# Designing a minibinder for a Nocardioides CdiI immunity protein

The target is a CdiI immunity protein domain-containing protein from Nocardioides.

Target sequence: MEDLRQLMAAYFHQDWWAEYDGLWESAVDDFARREPDRVAGASDQIHALLDEDEADEALGQTLDDLGNFYDAGHAPGANRAWLQQVGEQLAD

Starting binder sequence: MVAYELGDMLAEALRGEEPSTPVRVVKALWRRLREAVEAKVGIEFPPNPGNIPLGPLSQEEVERIIREVAEELGVEVPESFWERVRRELQ

Backbone model:
Amino acid sequence: MEDLRQLMAAYFHQDWWAEYDGLWESAVDDFARREPDRVAGASDQIHALLDEDEADEALGQTLDDLGNFYDAGHAPGANRAWLQQVGEQLAD
Amino acid sequence: MVAYELGDMLAEALRGEEPSTPVRVVKALWRRLREAVEAKVGIEFPPNPGNIPLGPLSQEEVERIIREVAEELGVEVPESFWERVRRELQ
């Protein structure tokens, strides 16, 4: 999980909101621009997490353990939906 | 003061903990602060509103929320954090 950890801990850090003007897409784009050699690994790690059959809250806790300060909200499946969007944005 | 600034102060105070501890505590704090401000002003904020102004909340309300979050997550908040909060919130 080292490439996904780098995305979460270094880009969705405690000050991410201020750094990216509240736009999570900008954080993902910055990661892809600055660390292109990690993009494929992060994408693979996202797909591995999305393939696991776990509750959305457990997925959110996994992302928190990787250093993620982004809050996808409390809607059903919110963490899964956001992580899927992150993976789609990395594929661009 | 905005919610993001208070969260940053708390994350700094918790640096000695496991790396996931400040993440969980600060995110819970932001969520609780957002809900409390929404209840006061009647405006619904997006999930990641780092710039929620805390002005609608009294100092006592802010401190209560921090204590509730810390108790809920089983985390001790260093006295240095409380000293800073009292200085900066009045």

All complexes described here are computer models, and the binding outcomes are predictions drawn from them, not measurements.

## The binder's loop and first helix

The N48Y mutant is a poorer predicted binder than the starting design, which remains the incumbent. In the binder's loop, N48 lies against the target's W16, Y70 and D71 and hydrogen-bonds to the D71 backbone. The tyrosine version has no reliable modelled pose, so its contacts are unknown. A large ring probably cannot fit where the compact amide does.

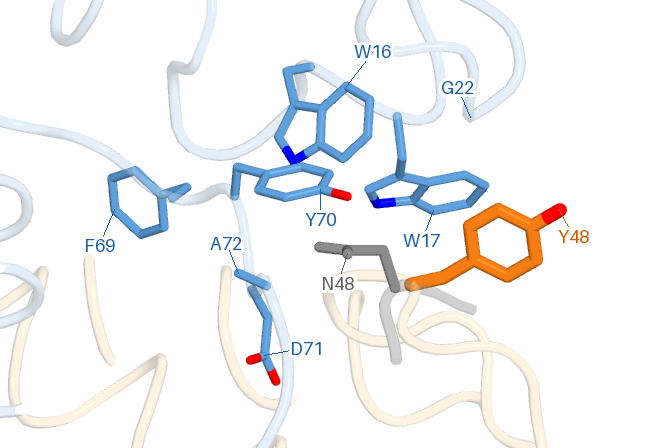
N48Y near the target's W16, Y70 and D71, with the old side chain in gray, the new one in orange and target residues in blue. Each close-up shows one of several predicted models, with close polar atoms joined by dashes; the text goes by what most predictions agree on, which may be fewer bonds.

A11K is predicted to weaken binding. A11, in the binder's first helix, only grazes the target's Q14, and the mutant cannot be placed with confidence. So faint a contact explains little, though there may be no room for a long, charged side chain.

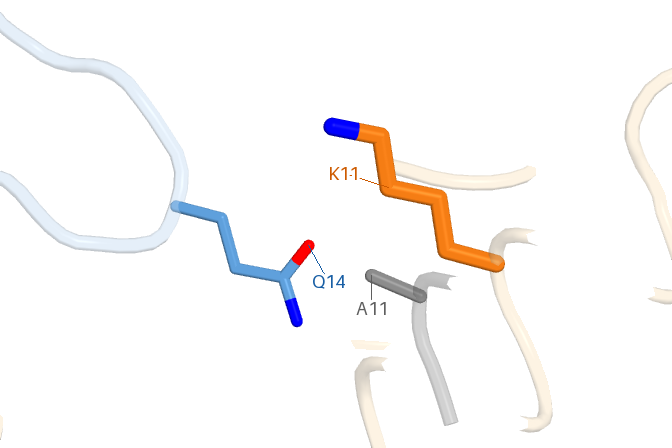
A11K and the target's Q14.

## The two helices and the target's acidic surface

With R24Q, predicted affinity is about the same, and the incumbent stays. R24, in the binder's second helix, forms a salt bridge with the target's D65. Glutamine instead hydrogen-bonds to Q61 and rests against D64, which suggests that neutral polar contacts can stand in for the charge pair.

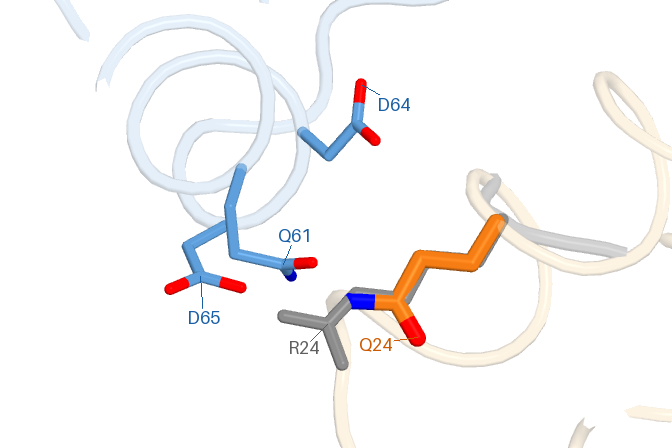
R24Q beside the target's Q61, D64 and D65.

Y4K is predicted to strengthen binding and becomes the incumbent. In the first helix, Y4 hydrogen-bonds to the target's D15 and touches both D15 and A18. Lysine still lies against D15 but now forms a salt bridge with it. That pairing appears to outweigh the loss of the A18 contact and of the packing between the binder's K27 and the target's D71.

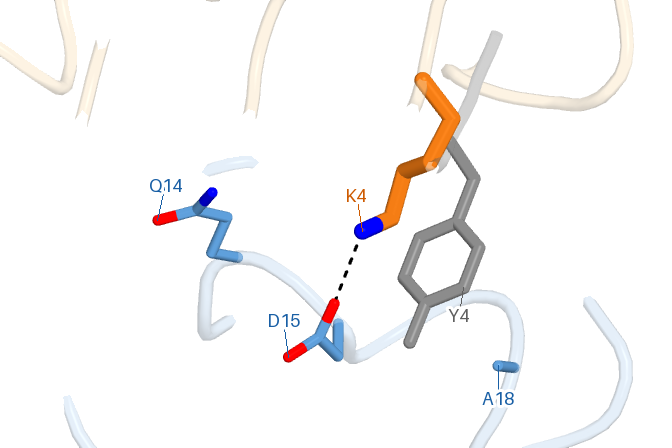
Y4K with the target's Q14, D15 and A18.

The predicted effect of V23T is negative. V23, in the second helix, sits against the target's D64, G67 and F69, and threonine keeps the same neighbors, so the contacts alone do not explain the result. The two side chains have similar shapes, but threonine replaces a methyl with a hydroxyl, which may be poorly satisfied beside the F69 ring.

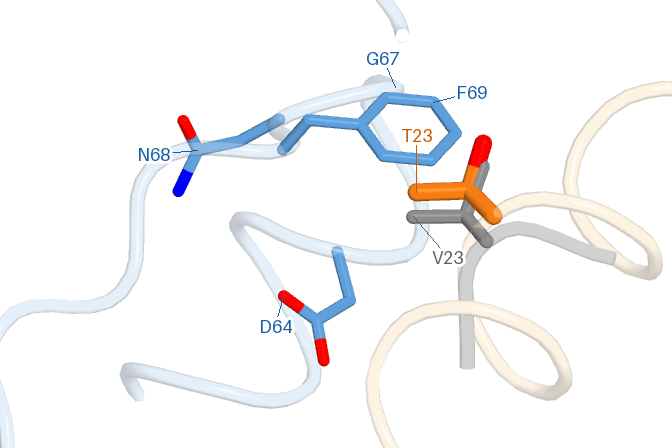
V23T among the target's D64, G67, N68 and F69.

For D8R, predicted affinity decreases sharply. The binder's D8, in the first helix, hydrogen-bonds to the target's Q14 while lying close to the like-charged D15. Arginine would remove that repulsion, yet the mutant has no dependable pose. The short aspartate and its bond to Q14 may matter more than the charge mismatch.

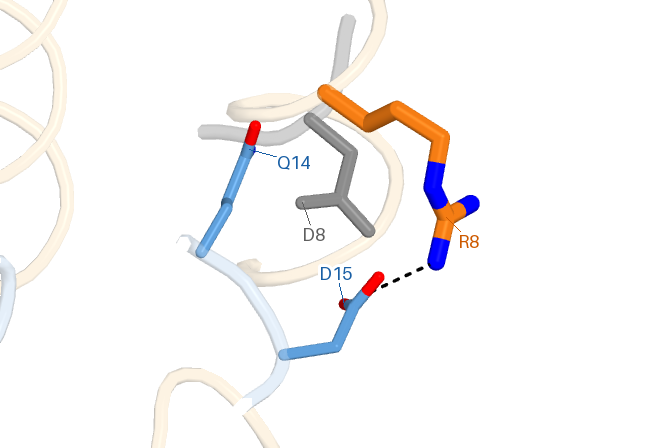
D8R next to the target's Q14 and D15.

## The second helix and its surroundings

R31D/P47R is a much poorer predicted binder. The binder's R31, in the second helix, forms a salt bridge with the target's D71 and both touches and hydrogen-bonds to H74. P47, in the loop, only skims D71 and G73. No convincing complex emerges. An aspartate facing D71 is a plausible cause, but the two mutations cannot be judged separately.

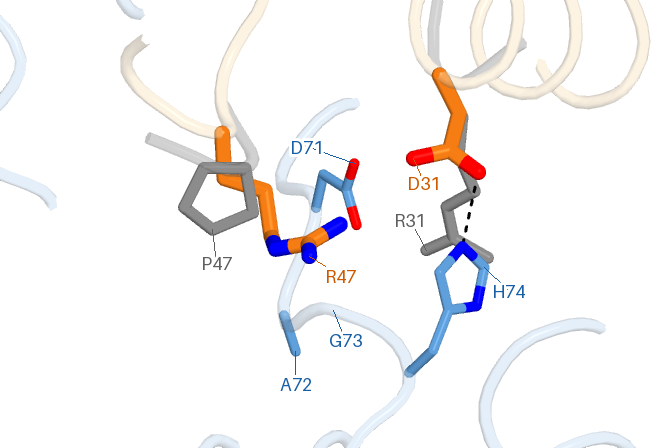
R31D/P47R with the target's D71, A72, G73 and H74.

V23K/P47G is predicted to weaken binding greatly, and its placement on the target is uncertain. Lysine brings length and charge to the spot where valine meets the target's G67 and F69, while glycine can loosen a loop that proline restrains. Either could contribute.

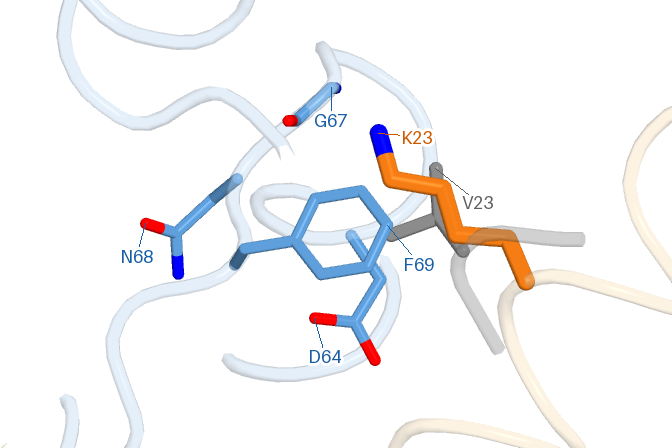
V23K with the target's D64, G67, N68 and F69.

The predicted effect of R24E is strongly negative. The models give no trustworthy pose once glutamate replaces the arginine that pairs with the target's D65. Since neutral glutamine is tolerated here, the likely problem is repulsion from D64 and D65 more than the missing salt bridge.

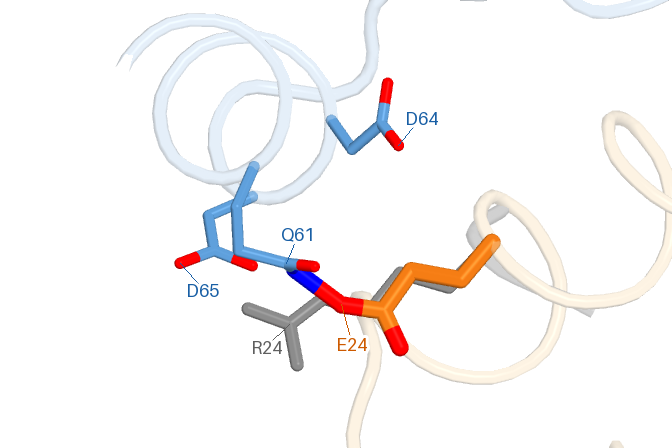
R24E near the target's Q61, D64 and D65.

With W30Q, predicted affinity falls steeply. W30, in the binder's second helix, lays its indole against the target's F69, and the glutamine mutant finds no well-defined binding position. A smaller, polar side chain presumably cannot replace that broad hydrophobic surface.

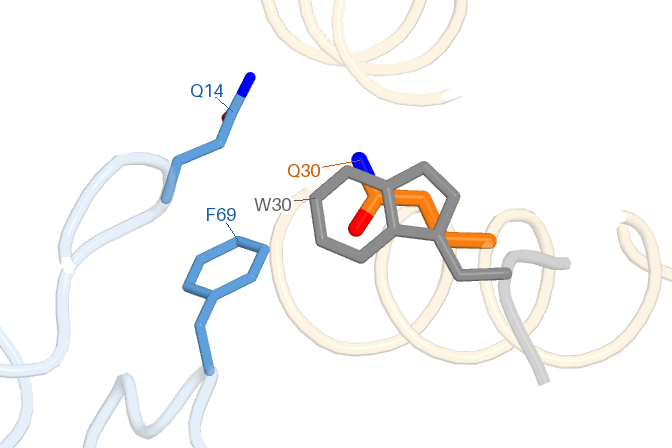
W30Q with the target's Q14 and F69.

A11G/V23T is predicted to bind far more weakly, with no reliable pose. V23T is already unfavorable alone, though less severely. Glycine removes the methyl that brushes the target's Q14 and tends to destabilize helices, so it may compound the cost of a hydroxyl beside F69.

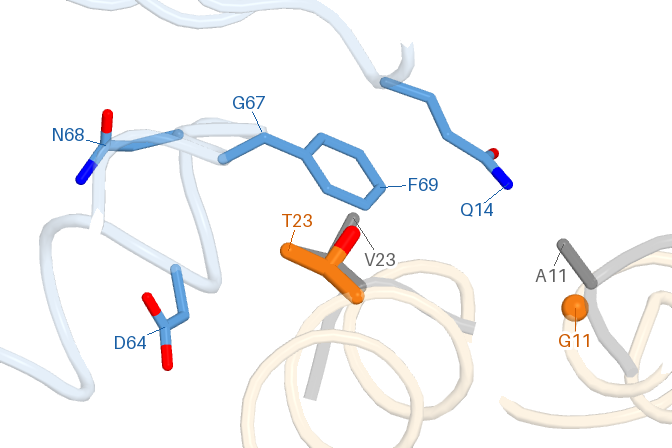
A11G/V23T with the target's Q14, D64, G67 and F69.

V23Y/P47R makes a far poorer predicted binder, and the modelled arrangement is again uncertain. Tyrosine may be too large for the space valine fills against the target's D64, G67 and F69. However, P47R is never tested alone and could share responsibility.

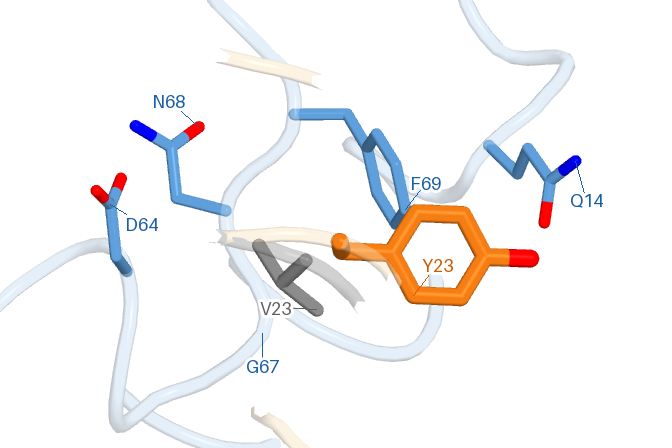
V23Y, laid onto the earlier design's pose, near the target's D64, G67 and F69.

W30R is predicted to weaken binding severely. Tryptophan's contact with the target's F69 gives way to a model with no secure pose. Arginine is large and can stack on aromatic rings, but it fares as poorly as glutamine, suggesting that this position needs hydrophobic bulk.

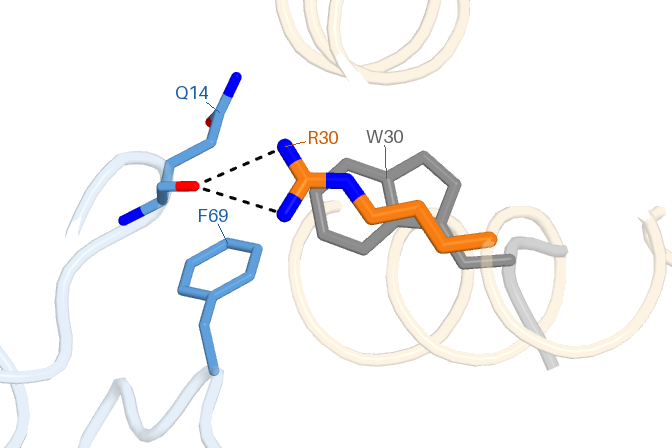
W30R with the target's Q14 and F69.

For D8F/R34K, the predicted effect is strongly negative, and the binder cannot be confidently positioned. Phenylalanine cannot reproduce the hydrogen bond from D8 to the target's Q14. R34, in the second helix, has only a glancing contact with the target's D71 in the incumbent, and lysine preserves its charge. D8F is therefore the likelier cause, although this pair does not isolate it.

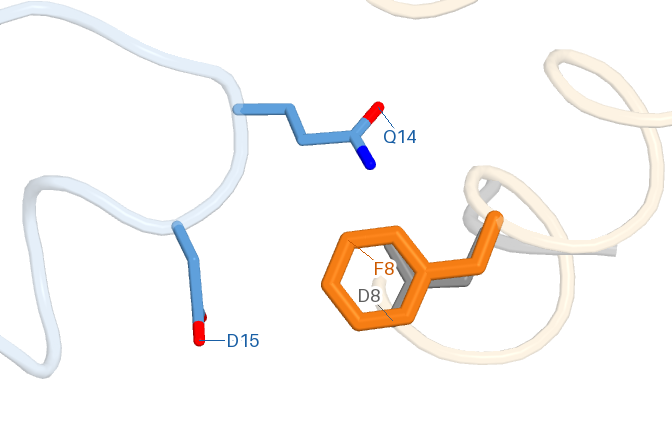
D8F beside the target's Q14 and D15.

## The loop at W17 and the start of the second helix

Predicted affinity increases with P49V, which joins Y4K in the incumbent. P49, in the binder's loop, makes only marginal contact with the target's W16, W17 and F69, whereas valine settles against W17. The binder's N48 also gains a backbone hydrogen bond to W17, and R34 forms a salt bridge with D71. Removing proline's ring may let the loop adopt a better-fitting shape.

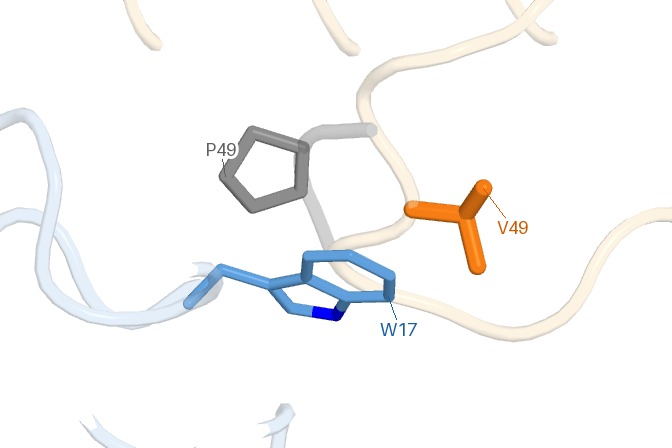
P49V at the target's W17, with the old binder laid onto the new pose.

V23T/V49M is a much poorer predicted binder than this incumbent. Methionine keeps valine's contact with the target's W17. T23 still meets D64 and F69 but loses G67, and the neighboring binder residue R24 loses its salt bridge to D65. This agrees with the earlier cost of V23T and may reflect a shifted helix, but methionine's share is unknown.

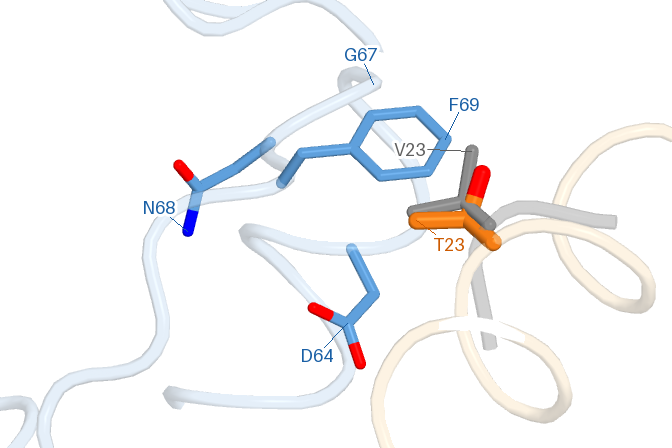
V23T against the target's D64, G67, N68 and F69.

The predicted effect of S20G/V49A is positive, and both mutations are carried forward with Y4K. S20, early in the second helix, rests on the target's D65, while glycine scarcely reaches D64 or D65. Alanine at 49 retains the contact with W17.

Nearby, the binder's R24 adds a salt bridge to D64 and a hydrogen bond to the Q61 backbone. K27 trades packing on D64 for packing on D71, and R34 loses its salt bridge to D71. The smaller side chains may let the binder seat itself better, but neither mutation can be credited alone.

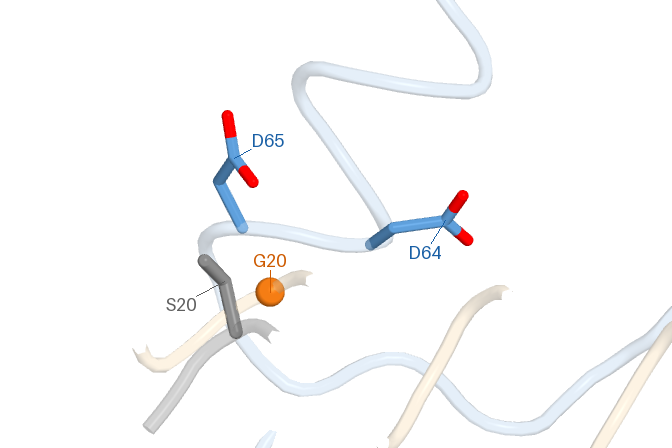
S20G near the target's D64 and D65.

## The first helix at Q14 and D15

On this background, D8R is predicted to weaken binding greatly. This time the contacts can be read: arginine forms a salt bridge with the target's D15, but aspartate's hydrogen bond to Q14 is gone. The backbone of the binder's G7 bonds to Q14 instead. Farther away, the binder's R31 loses contact with G73, and its loop residue N51 leaves W17. The longer side chain seems to gain a local charge pair at the expense of the wider fit.

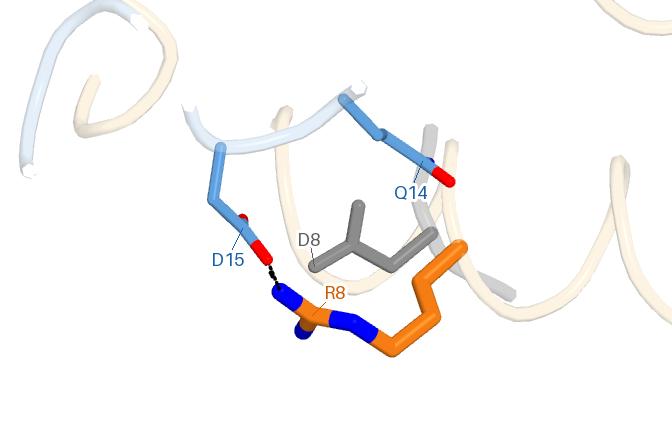
D8R with the target's Q14 and D15.

With D8R/A39E, predicted affinity also decreases sharply, so the incumbent is unchanged. Position 39, in the second helix, has no consistent target contact as either alanine or glutamate. R8 again pairs with the target's D15, G7 bonds to Q14, and the R31 and N51 contacts are lost as before. The binder's K27 also stops packing on D71. D8R alone is enough to account for a large decline, and A39E does not rescue it.

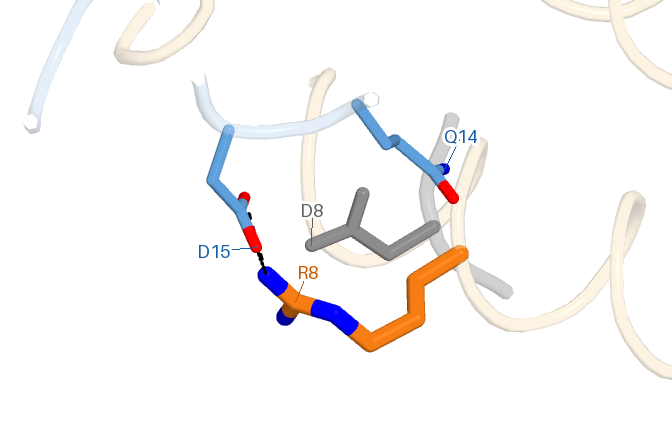
D8R in the D8R/A39E mutant, alongside the target's Q14 and D15.

## The interface as a whole

The best design carries Y4K/S20G/P49A relative to the start. It is a far better predicted binder than the starting design, and its interface is modelled with confidence.

Final binder sequence: MVAKELGDMLAEALRGEEPGTPVRVVKALWRRLREAVEAKVGIEFPPNAGNIPLGPLSQEEVERIIREVAEELGVEVPESFWERVRRELQ

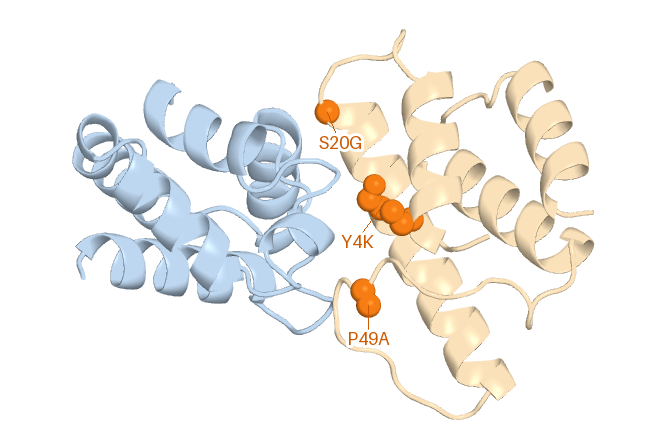
The final complex, with the target in pale blue, the binder in pale orange and side chains that differ from the start as orange spheres.

The predictions favor a hydrophobic patch against the target's F69, supplied by the binder's V23, V26 and W30. Position 23 appears to need a compact nonpolar side chain and position 30 a large hydrophobic one. Polar substitutions at either are disfavored, and V26 is untested.

Around that patch, the models favor positive side chains facing the target's aspartates: binder K4 at D15, R24 at D64 and D65, K27 at D64, and R31 at D71. K27 also bonds to the backbone of the target's N68 and Y70, and R31 to H74. Position 24 tolerates neutral glutamine but not glutamate. Charge matching has limits, however: at position 8, the aspartate that bonds to Q14 is preferred to an arginine that pairs with D15.

In the loop, the predictions favor keeping N48 against the target's W16, Y70 and D71, with a small nonpolar residue at 49 joining N51 on W17. Glycine at 20 is favored in combination with alanine at 49. They advise against tyrosine at 48, lysine at 11, and any new salt bridge that comes at the cost of the surrounding fit.